The target is the bacterial small ribosomal subunit protein bS6.

Target sequence: MESYKVRREVIKLKRTYELVVITRPSLETGEQEALIEKIRDYILSTNGKIIAEEDWGLRKFSYPIKKFDTGHYRLFVFDGKETSPKKIEASLRLNENILRHLIVHREKSYSPSPMAPKLEELDEEAEN

Starting binder sequence: MENLSKKDLAEIRKVYDKIKEAYENGDKGGYVDLIFSFSENAHDAVAEYLSEYGMEEFFKVIQ

The predicted pose of the binder on its target:
Amino acid sequence: MESYKVRREVIKLKRTYELVVITRPSLETGEQEALIEKIRDYILSTNGKIIAEEDWGLRKFSYPIKKFDTGHYRLFVFDGKETSPKKIEASLRLNENILRHLIVHREKSYSPSPMAPKLEELDEEAEN
Amino acid sequence: MENLSKKDLAEIRKVYDKIKEAYENGDKGGYVDLIFSFSENAHDAVAEYLSEYGMEEFFKVIQ
């Protein structure tokens, strides 16, 4: 009886988030991989758990961001606490290779999907 | 969100239907790009709200 109550409180404290990050387009593959690991570390440092990642690839902006007109998009789905977004965003802002970021609280737990490596058809020409 | 100017709110409402349609279709790239296109003040306010409450609550507030 006591154990189910503890699990319910843990579940209630667990919040699922989606982080979209745009990184500089000119990074070499090894640099990009290192940057992605650093972003993972930002999430993990808040006692978060990464549930899924999606590589959205290079996408064109409708407007320049920090003098770039393209960037690499990546989605991170993670469980964390109420305080996680502010801490993660603070770390993201300090990294000059990260052009934009957005964290969205997700009401429902993320279910793994057989997501194709696709991304949408919206202006997704890899460059230009 | 309460710190938004009338101009920023009008900007958000202008594309609200597109954001909601993209969200309902599971088109995350679509609605994320629309949100990134906001002016800096509008984006920051929306982003802070979304990190706290999520997309469903955002749609209730903006209507």

All structures and binding effects here are computed rather than measured, so they may be mistaken.

## Variant 1: positions 31 and 35

True or false: changing the binder's tyrosine 31 to glycine and isoleucine 35 to methionine makes little difference? False: predicted binding deteriorates, so the starting design remains our reference, the one to beat.

Gly31 loses a faint contact with target Glu18, and Met35 only grazes target Leu102, where isoleucine sits snugly. Glycine may also loosen the binder's second helix, though the two effects can't be separated.

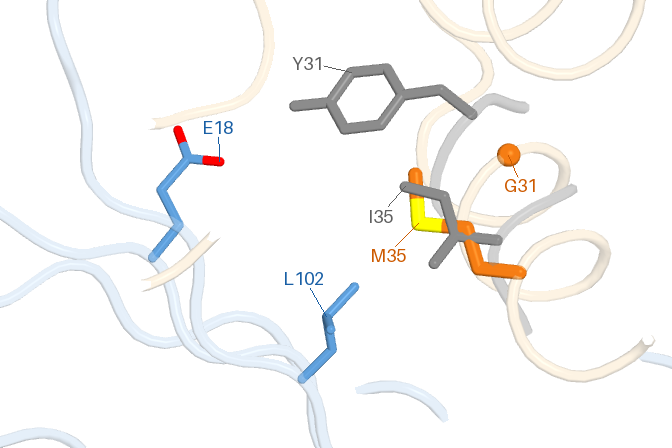
Tyrosine 31 to glycine and isoleucine 35 to methionine, with old side chains gray, new ones orange, and target Glu18 and Leu102 blue. The close-ups each come from a single predicted structure, whose polar contacts are dashed; the text counts only contacts that most of the models share.

## Variant 2: positions 36, 37 and 56

Is it good or bad news to change phenylalanine 36 to threonine, serine 37 to leucine and glutamate 56 to asparagine? Bad news: modelled binding suffers.

Binder Phe36 spans target Val20, Ile22, Arg100, His101 and Leu102, while threonine reaches only Arg100. Leu37 adds contact with target Tyr63 and Ile65, apparently too little to compensate, and Asn56 stays peripheral.

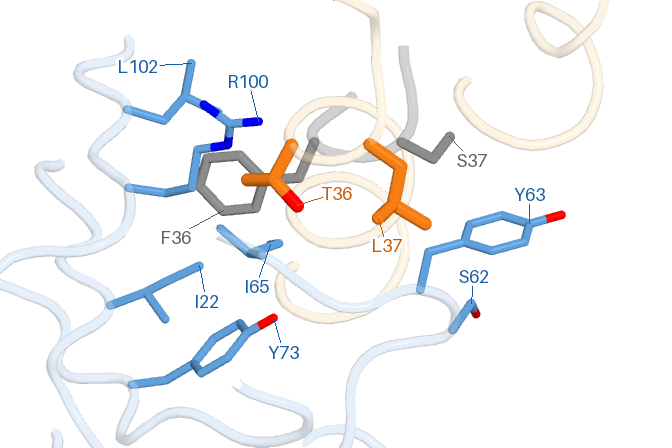
Phenylalanine 36 to threonine and serine 37 to leucine, with target Ile22, Tyr63, Ile65 and Arg100.

## Variant 3: positions 35 and 36

Is binding preserved with isoleucine 35 to methionine and phenylalanine 36 to glutamate? Yes, it is predicted to be essentially preserved, and the reference stays.

Glu36 keeps only target Arg100, whose positive charge may suit it. Met35 holds on to target Leu102, and binder Tyr31 and Leu50 join it there, which may offset the missing ring.

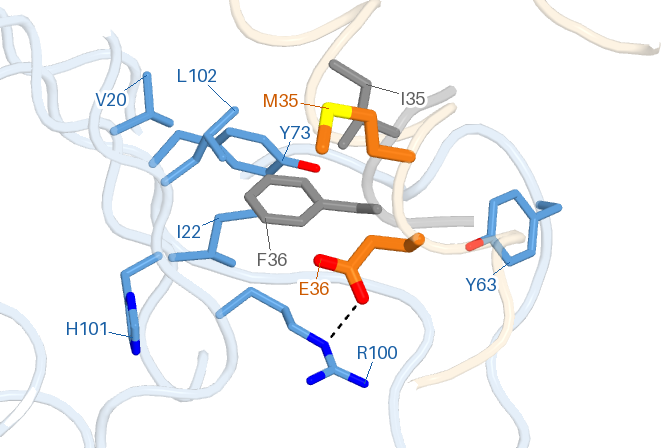
Isoleucine 35 to methionine and phenylalanine 36 to glutamate, with target Val20, Arg100 and Leu102.

## Variant 4: positions 31, 52 and 53

What's the likely effect of tyrosine 31 to proline, glutamate 52 to tyrosine and tyrosine 53 to histidine? A loss in predicted binding.

Tyr52 keeps its backbone hydrogen bonds and adds a bond to target Glu82, while His53 remains marginal. But Pro31 has no lasting target contact, and binder Phe36 loses target Val20. Proline may distort the helix that carries both.

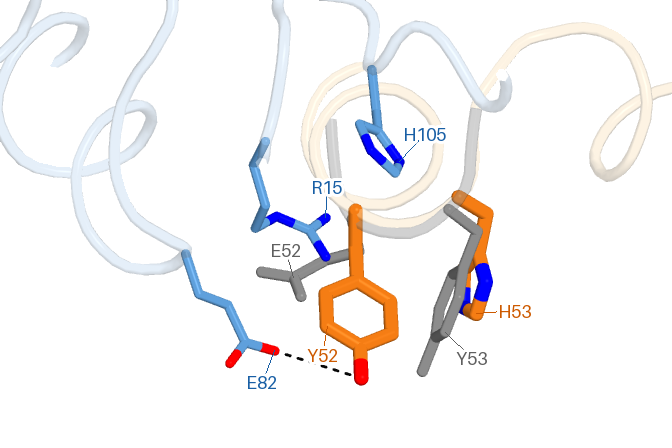
Glutamate 52 to tyrosine and tyrosine 53 to histidine, with target Arg15, Glu82 and His105.

## Variant 5: positions 32 and 52

Does the binder gain or lose affinity with valine 32 to alanine and glutamate 52 to aspartate? Neither, by prediction, so neither substitution is kept.

Alanine still reaches target Val20. Position 52 bonds to target Arg15 and His105 through backbone hydrogen bonds, which survive the shorter side chain.

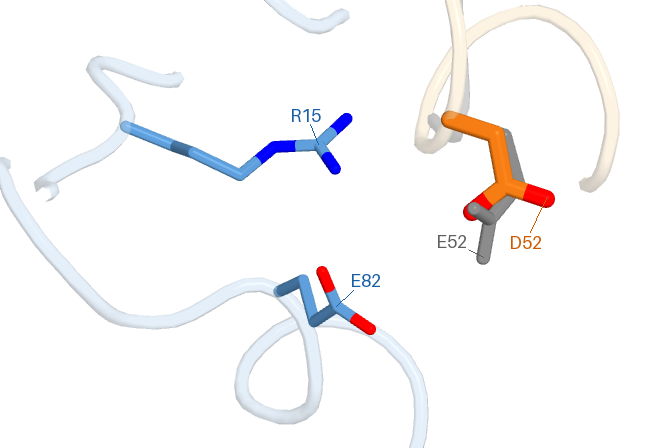
Glutamate 52 to aspartate, with target Arg15 and Glu82.

## Variant 6: positions 30, 53 and 61

How would you sum up glycine 30 to alanine, tyrosine 53 to asparagine and valine 61 to serine? Computed binding is about the same, and the reference stands.

Binder positions 30 and 61 make no lasting target contact before or after, and position 53 only skims the surface near target His105.

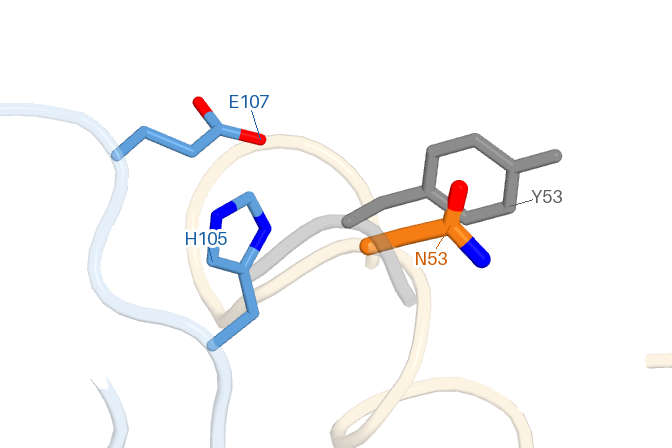
Tyrosine 53 to asparagine, with target His105 and Glu107.

## Variant 7: positions 33 and 43

True or false: aspartate 33 to proline with histidine 43 to phenylalanine changes binding very little? False: predicted binding improves, and this becomes the reference.

In the binder's third helix, Phe43 settles against target Arg100 and Leu102, which histidine only brushes. Pro33 gives up a salt bridge to target Arg59 and a hydrogen bond to target Tyr73, but binder Val32 now reaches target Trp56, and binder Phe36 reaches Tyr73. Better nonpolar contact plausibly outweighs the polar losses, though neither substitution can claim sole credit.

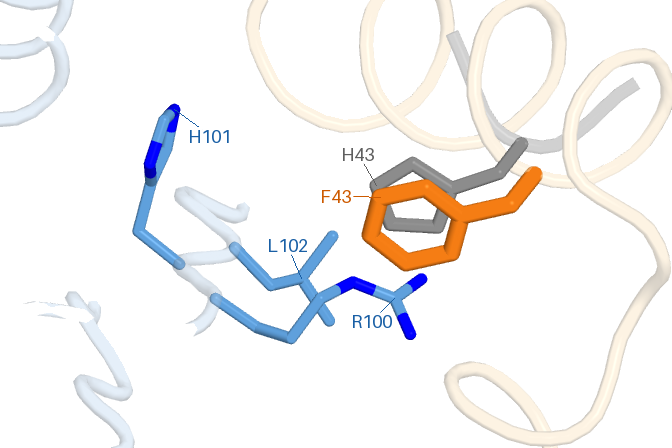
Histidine 43 to phenylalanine, with target Arg100, His101 and Leu102.

## Variant 8: positions 33, 52 and 55

Are proline 33 to isoleucine, glutamate 52 to aspartate and methionine 55 to glutamine good or bad news? Very bad: predicted binding falls sharply.

No reliable bound arrangement emerges, so there are no new contacts to read. Asp52 is tolerated in variant 5, which casts suspicion on replacing Pro33, or on putting polar glutamine where methionine covers target Val104.

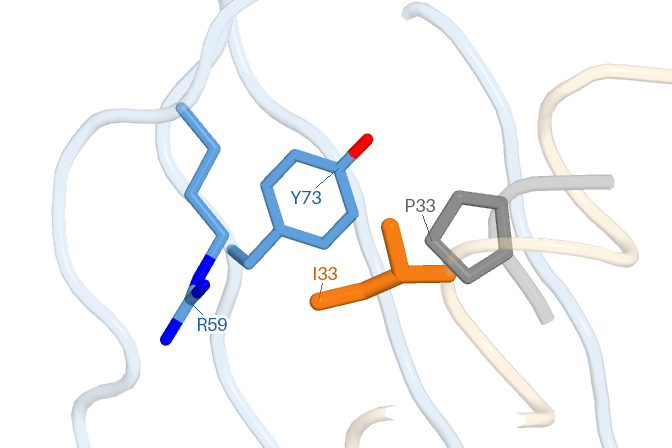
Proline 33 to isoleucine, with target Arg59 and Tyr73.

## Variant 9: positions 53 and 55

Is binding preserved with tyrosine 53 to arginine and methionine 55 to leucine? No, it is predicted to drop.

Like their predecessors, Arg53 grazes target His105 and Glu107, and Leu55 rests on target Val104. The contacts don't explain this loss.

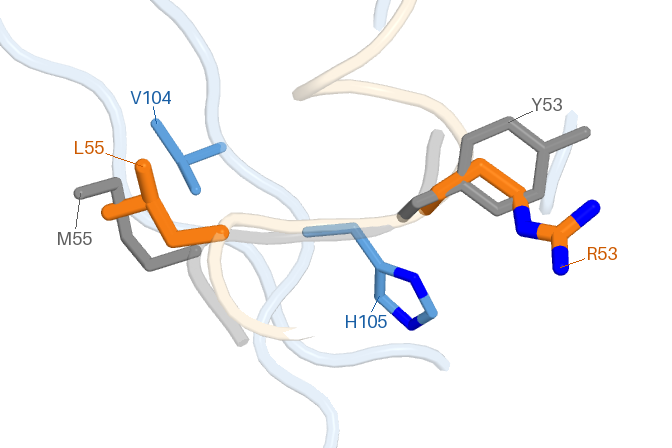
Tyrosine 53 to arginine and methionine 55 to leucine, with target Val104 and His105.

## Variant 10: positions 28, 50 and 55

What should we expect from lysine 28 to arginine, leucine 50 to isoleucine and methionine 55 to glutamine? A large loss in modelled binding.

Arg28 keeps the salt bridge to target Glu18 and adds one to Glu54, but the binder shifts. Ile50 still touches target Val104, while Gln55 leaves it for His105, and binder Ser51 loses its backbone pairing with target Ile103. A disturbed fit along this target strand may be the cost.

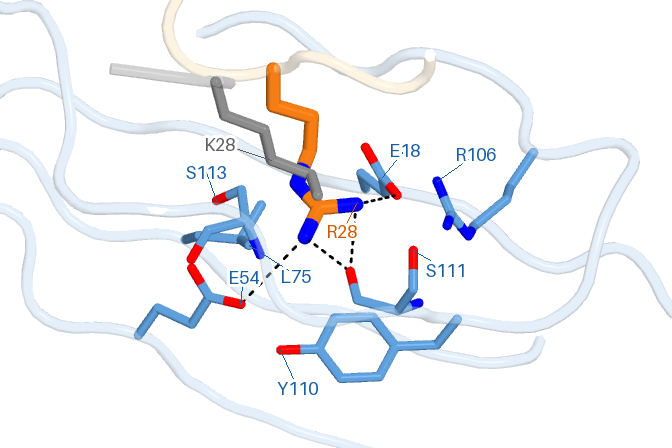
Lysine 28 to arginine, with target Glu18, Glu54, Arg106 and Tyr110.

## Variant 11: positions 3 and 37

Does affinity rise or fall with asparagine 3 to histidine and serine 37 to alanine? Predicted affinity holds about level, and the reference is unchanged.

Binder position 3 lies in a loop with no lasting target contact, and Ala37 brushes target Ser62 and Tyr63 just as serine does.

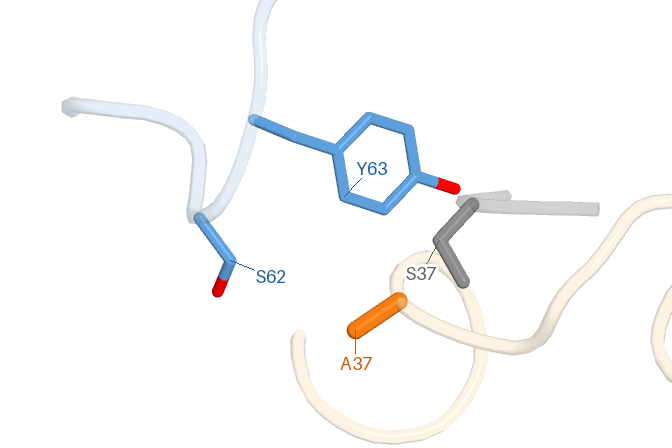
Serine 37 to alanine, with target Ser62 and Tyr63.

## Variant 12: positions 28, 29 and 51

In short, what comes of lysine 28 to tyrosine, glycine 29 to aspartate and serine 51 to leucine? Reduced binding, by prediction.

Asp29 gains a salt bridge to target Arg59, and Leu51 adds contact with target Tyr17. Tyr28, however, trades the salt bridge with target Glu18 for hydrogen bonds to Glu18 and Arg106. That charge pair may matter more than the additions.

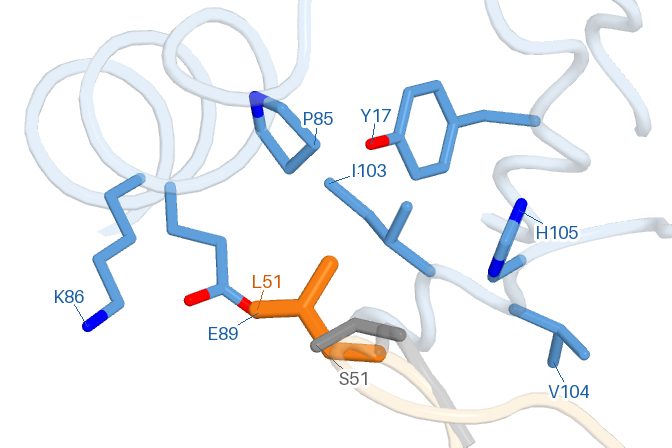
Serine 51 to leucine, with target Tyr17, Pro85 and Ile103.

## Variant 13: positions 27, 41 and 42

True or false: aspartate 27 to asparagine, asparagine 41 to arginine and alanine 42 to valine leave binding much as it is? False: computed binding improves, and all three join the reference.

None of these positions steadily touches the target, before or after. Elsewhere, binder Phe36 regains a backbone hydrogen bond to target Arg100, and binder Glu52 forms a salt bridge with target Arg15. The benefit looks indirect, perhaps through the binder's shape or charge.

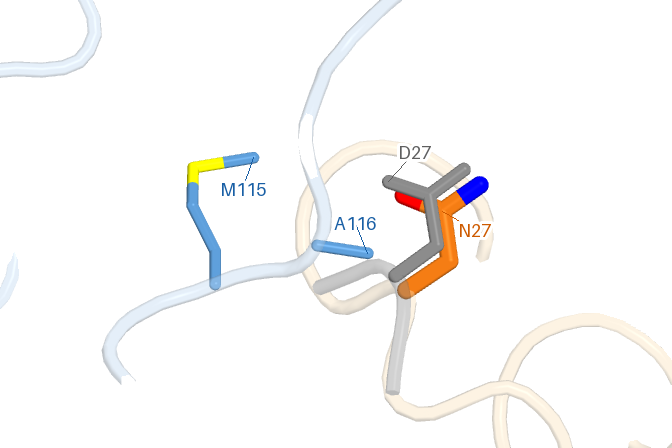
Aspartate 27 to asparagine, with target Met115 and Ala116.

## Variant 14: positions 10 and 47

Is alanine 10 to glutamate with alanine 47 to serine good or bad news? It's neutral news for predicted binding, and neither is carried forward.

Glu10, in the binder's first helix, stays clear of the target, and Ser47 skims target Leu102 and Ile103 as alanine does. Binder Glu52 loses its salt bridge to target Arg15, suggesting that this pair is dispensable.

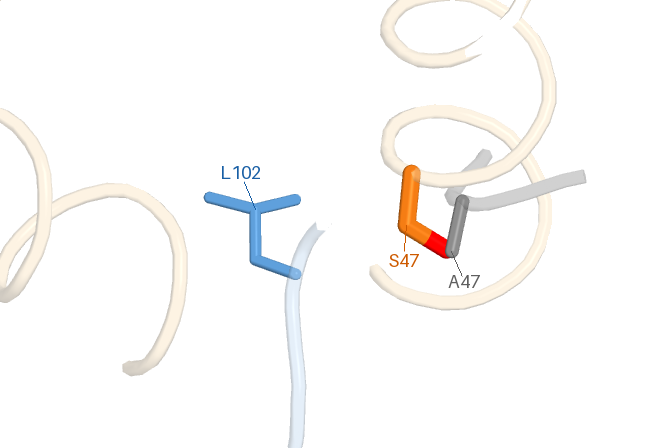
Alanine 47 to serine, with target Leu102.

## Variant 15: positions 28, 43 and 52

Is binding preserved with lysine 28 to glutamate, phenylalanine 43 to isoleucine and glutamate 52 to aspartate? No, modelled binding is reduced.

Glu28 pairs with target Arg106 but now faces the like charge of target Glu18. Ile43 no longer reaches target Leu102, and Asp52 lacks the salt bridge to target Arg15. Repulsion and thinner nonpolar contact could both contribute.

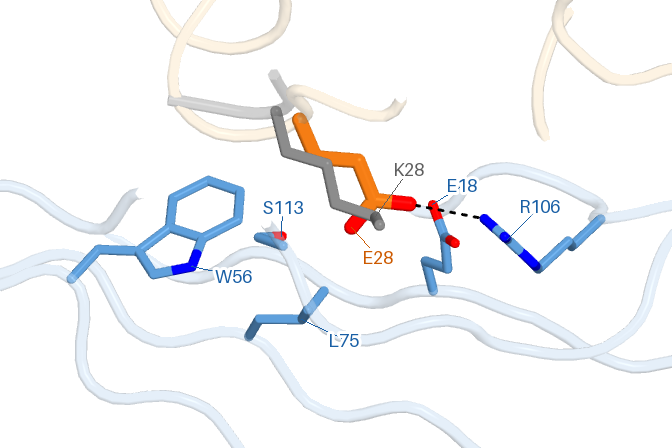
Lysine 28 to glutamate, with target Glu18, Trp56 and Arg106.

## Variant 16: positions 23, 50 and 53

What's the likely result of tyrosine 23 to aspartate, leucine 50 to phenylalanine and tyrosine 53 to alanine? A steep fall in predicted binding.

Asp23 gains a salt bridge to target Arg106, and Phe50 keeps leucine's contacts. Ala53 picks up a backbone hydrogen bond to target His105, while binder Glu52 loses its own, along with its salt bridge. These exchanges don't readily explain so large a drop.

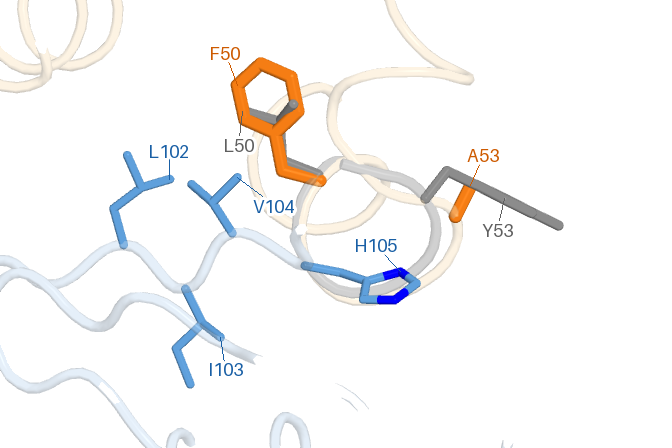
Leucine 50 to phenylalanine and tyrosine 53 to alanine, with target Val104 and His105.

## Variant 17: positions 32, 37 and 56

Is affinity gained or lost with valine 32 to isoleucine, serine 37 to lysine and glutamate 56 to aspartate? The prediction is a loss.

The binder moves, with Lys37 bonding to the backbone of target Leu122 and Asp56 pairing with target Lys108. Ile32 leaves target Trp56 for Leu102 and Val104, and binder Lys28 loses both target Glu18 and Trp56. The new contacts seem a poor replacement for that anchor.

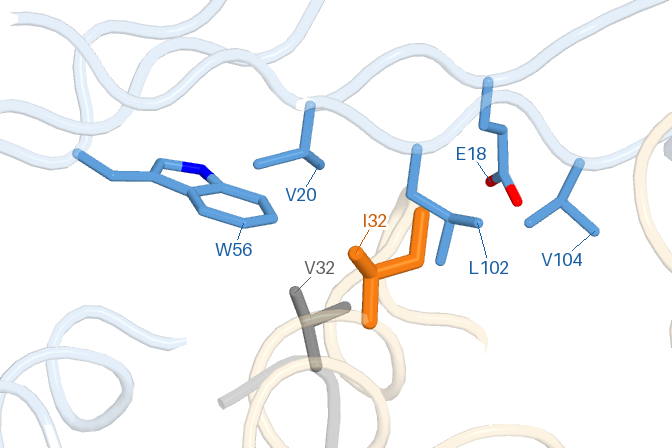
Valine 32 to isoleucine, with target Val20, Trp56, Leu102 and Val104.

## Variant 18: positions 23 and 29

How would you sum up tyrosine 23 to glutamate with glycine 29 to tryptophan? Greatly reduced binding, as computed.

Glu23 pairs with target Arg106, and Trp29 spreads across target Glu18, Trp56, Leu75 and Tyr110. The binder shifts, and its Lys28 no longer lies against Glu18 and Trp56, suggesting that the bulky ring crowds it out.

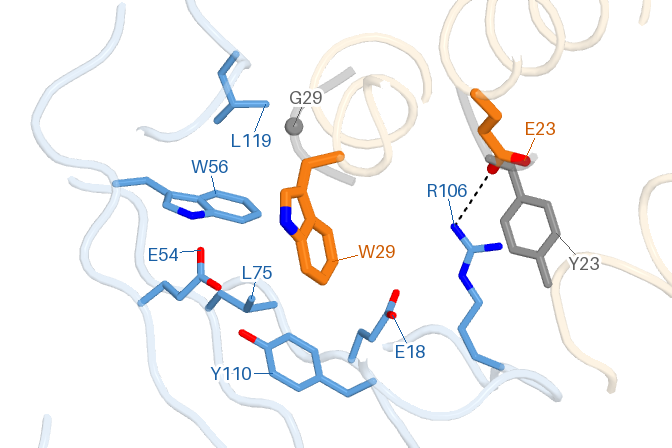
Tyrosine 23 to glutamate and glycine 29 to tryptophan, with the old binder overlaid on the new pose beside target Glu18, Trp56 and Arg106.

## The resulting design

The best design overall is variant 13: MENLSKKDLAEIRKVYDKIKEAYENGNKGGYVPLIFSFSERVFDAVAEYLSEYGMEEFFKVIQ

It carries Pro33 and Phe43 from variant 7, plus Asn27, Arg41 and Val42, and is predicted to bind far better than the starting design.

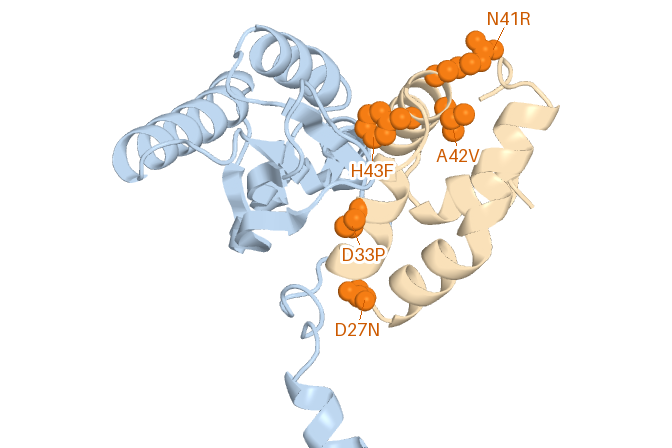
The final complex, with the target pale blue, the binder pale orange and side chains that differ from the start as orange spheres.

## What bS6 wants from a binder

The predictions favor nonpolar cover over the target's strands: binder Val32 on target Val20 and Trp56, binder Ile35, Phe36 and Phe43 around target Leu102, and binder Leu50 and Met55 on target Val104. There is some latitude, since Ala32 is tolerated, as is Glu36 alongside Met35.

They also favor lysine at binder position 28, paired with target Glu18, and backbone hydrogen bonds from binder positions 50 to 52 to target Ile103, His105 and Arg15.

Because substitutions come in groups, the warnings are tentative. Predicted binding falls in every variant that replaces the binder's Lys28, Leu50 or Met55, enlarges Gly29, puts glycine or proline at position 31, or makes position 23 acidic. Be wary, too, of extra salt bridges that come with a shifted binder: the predictions favor keeping the existing anchors seated.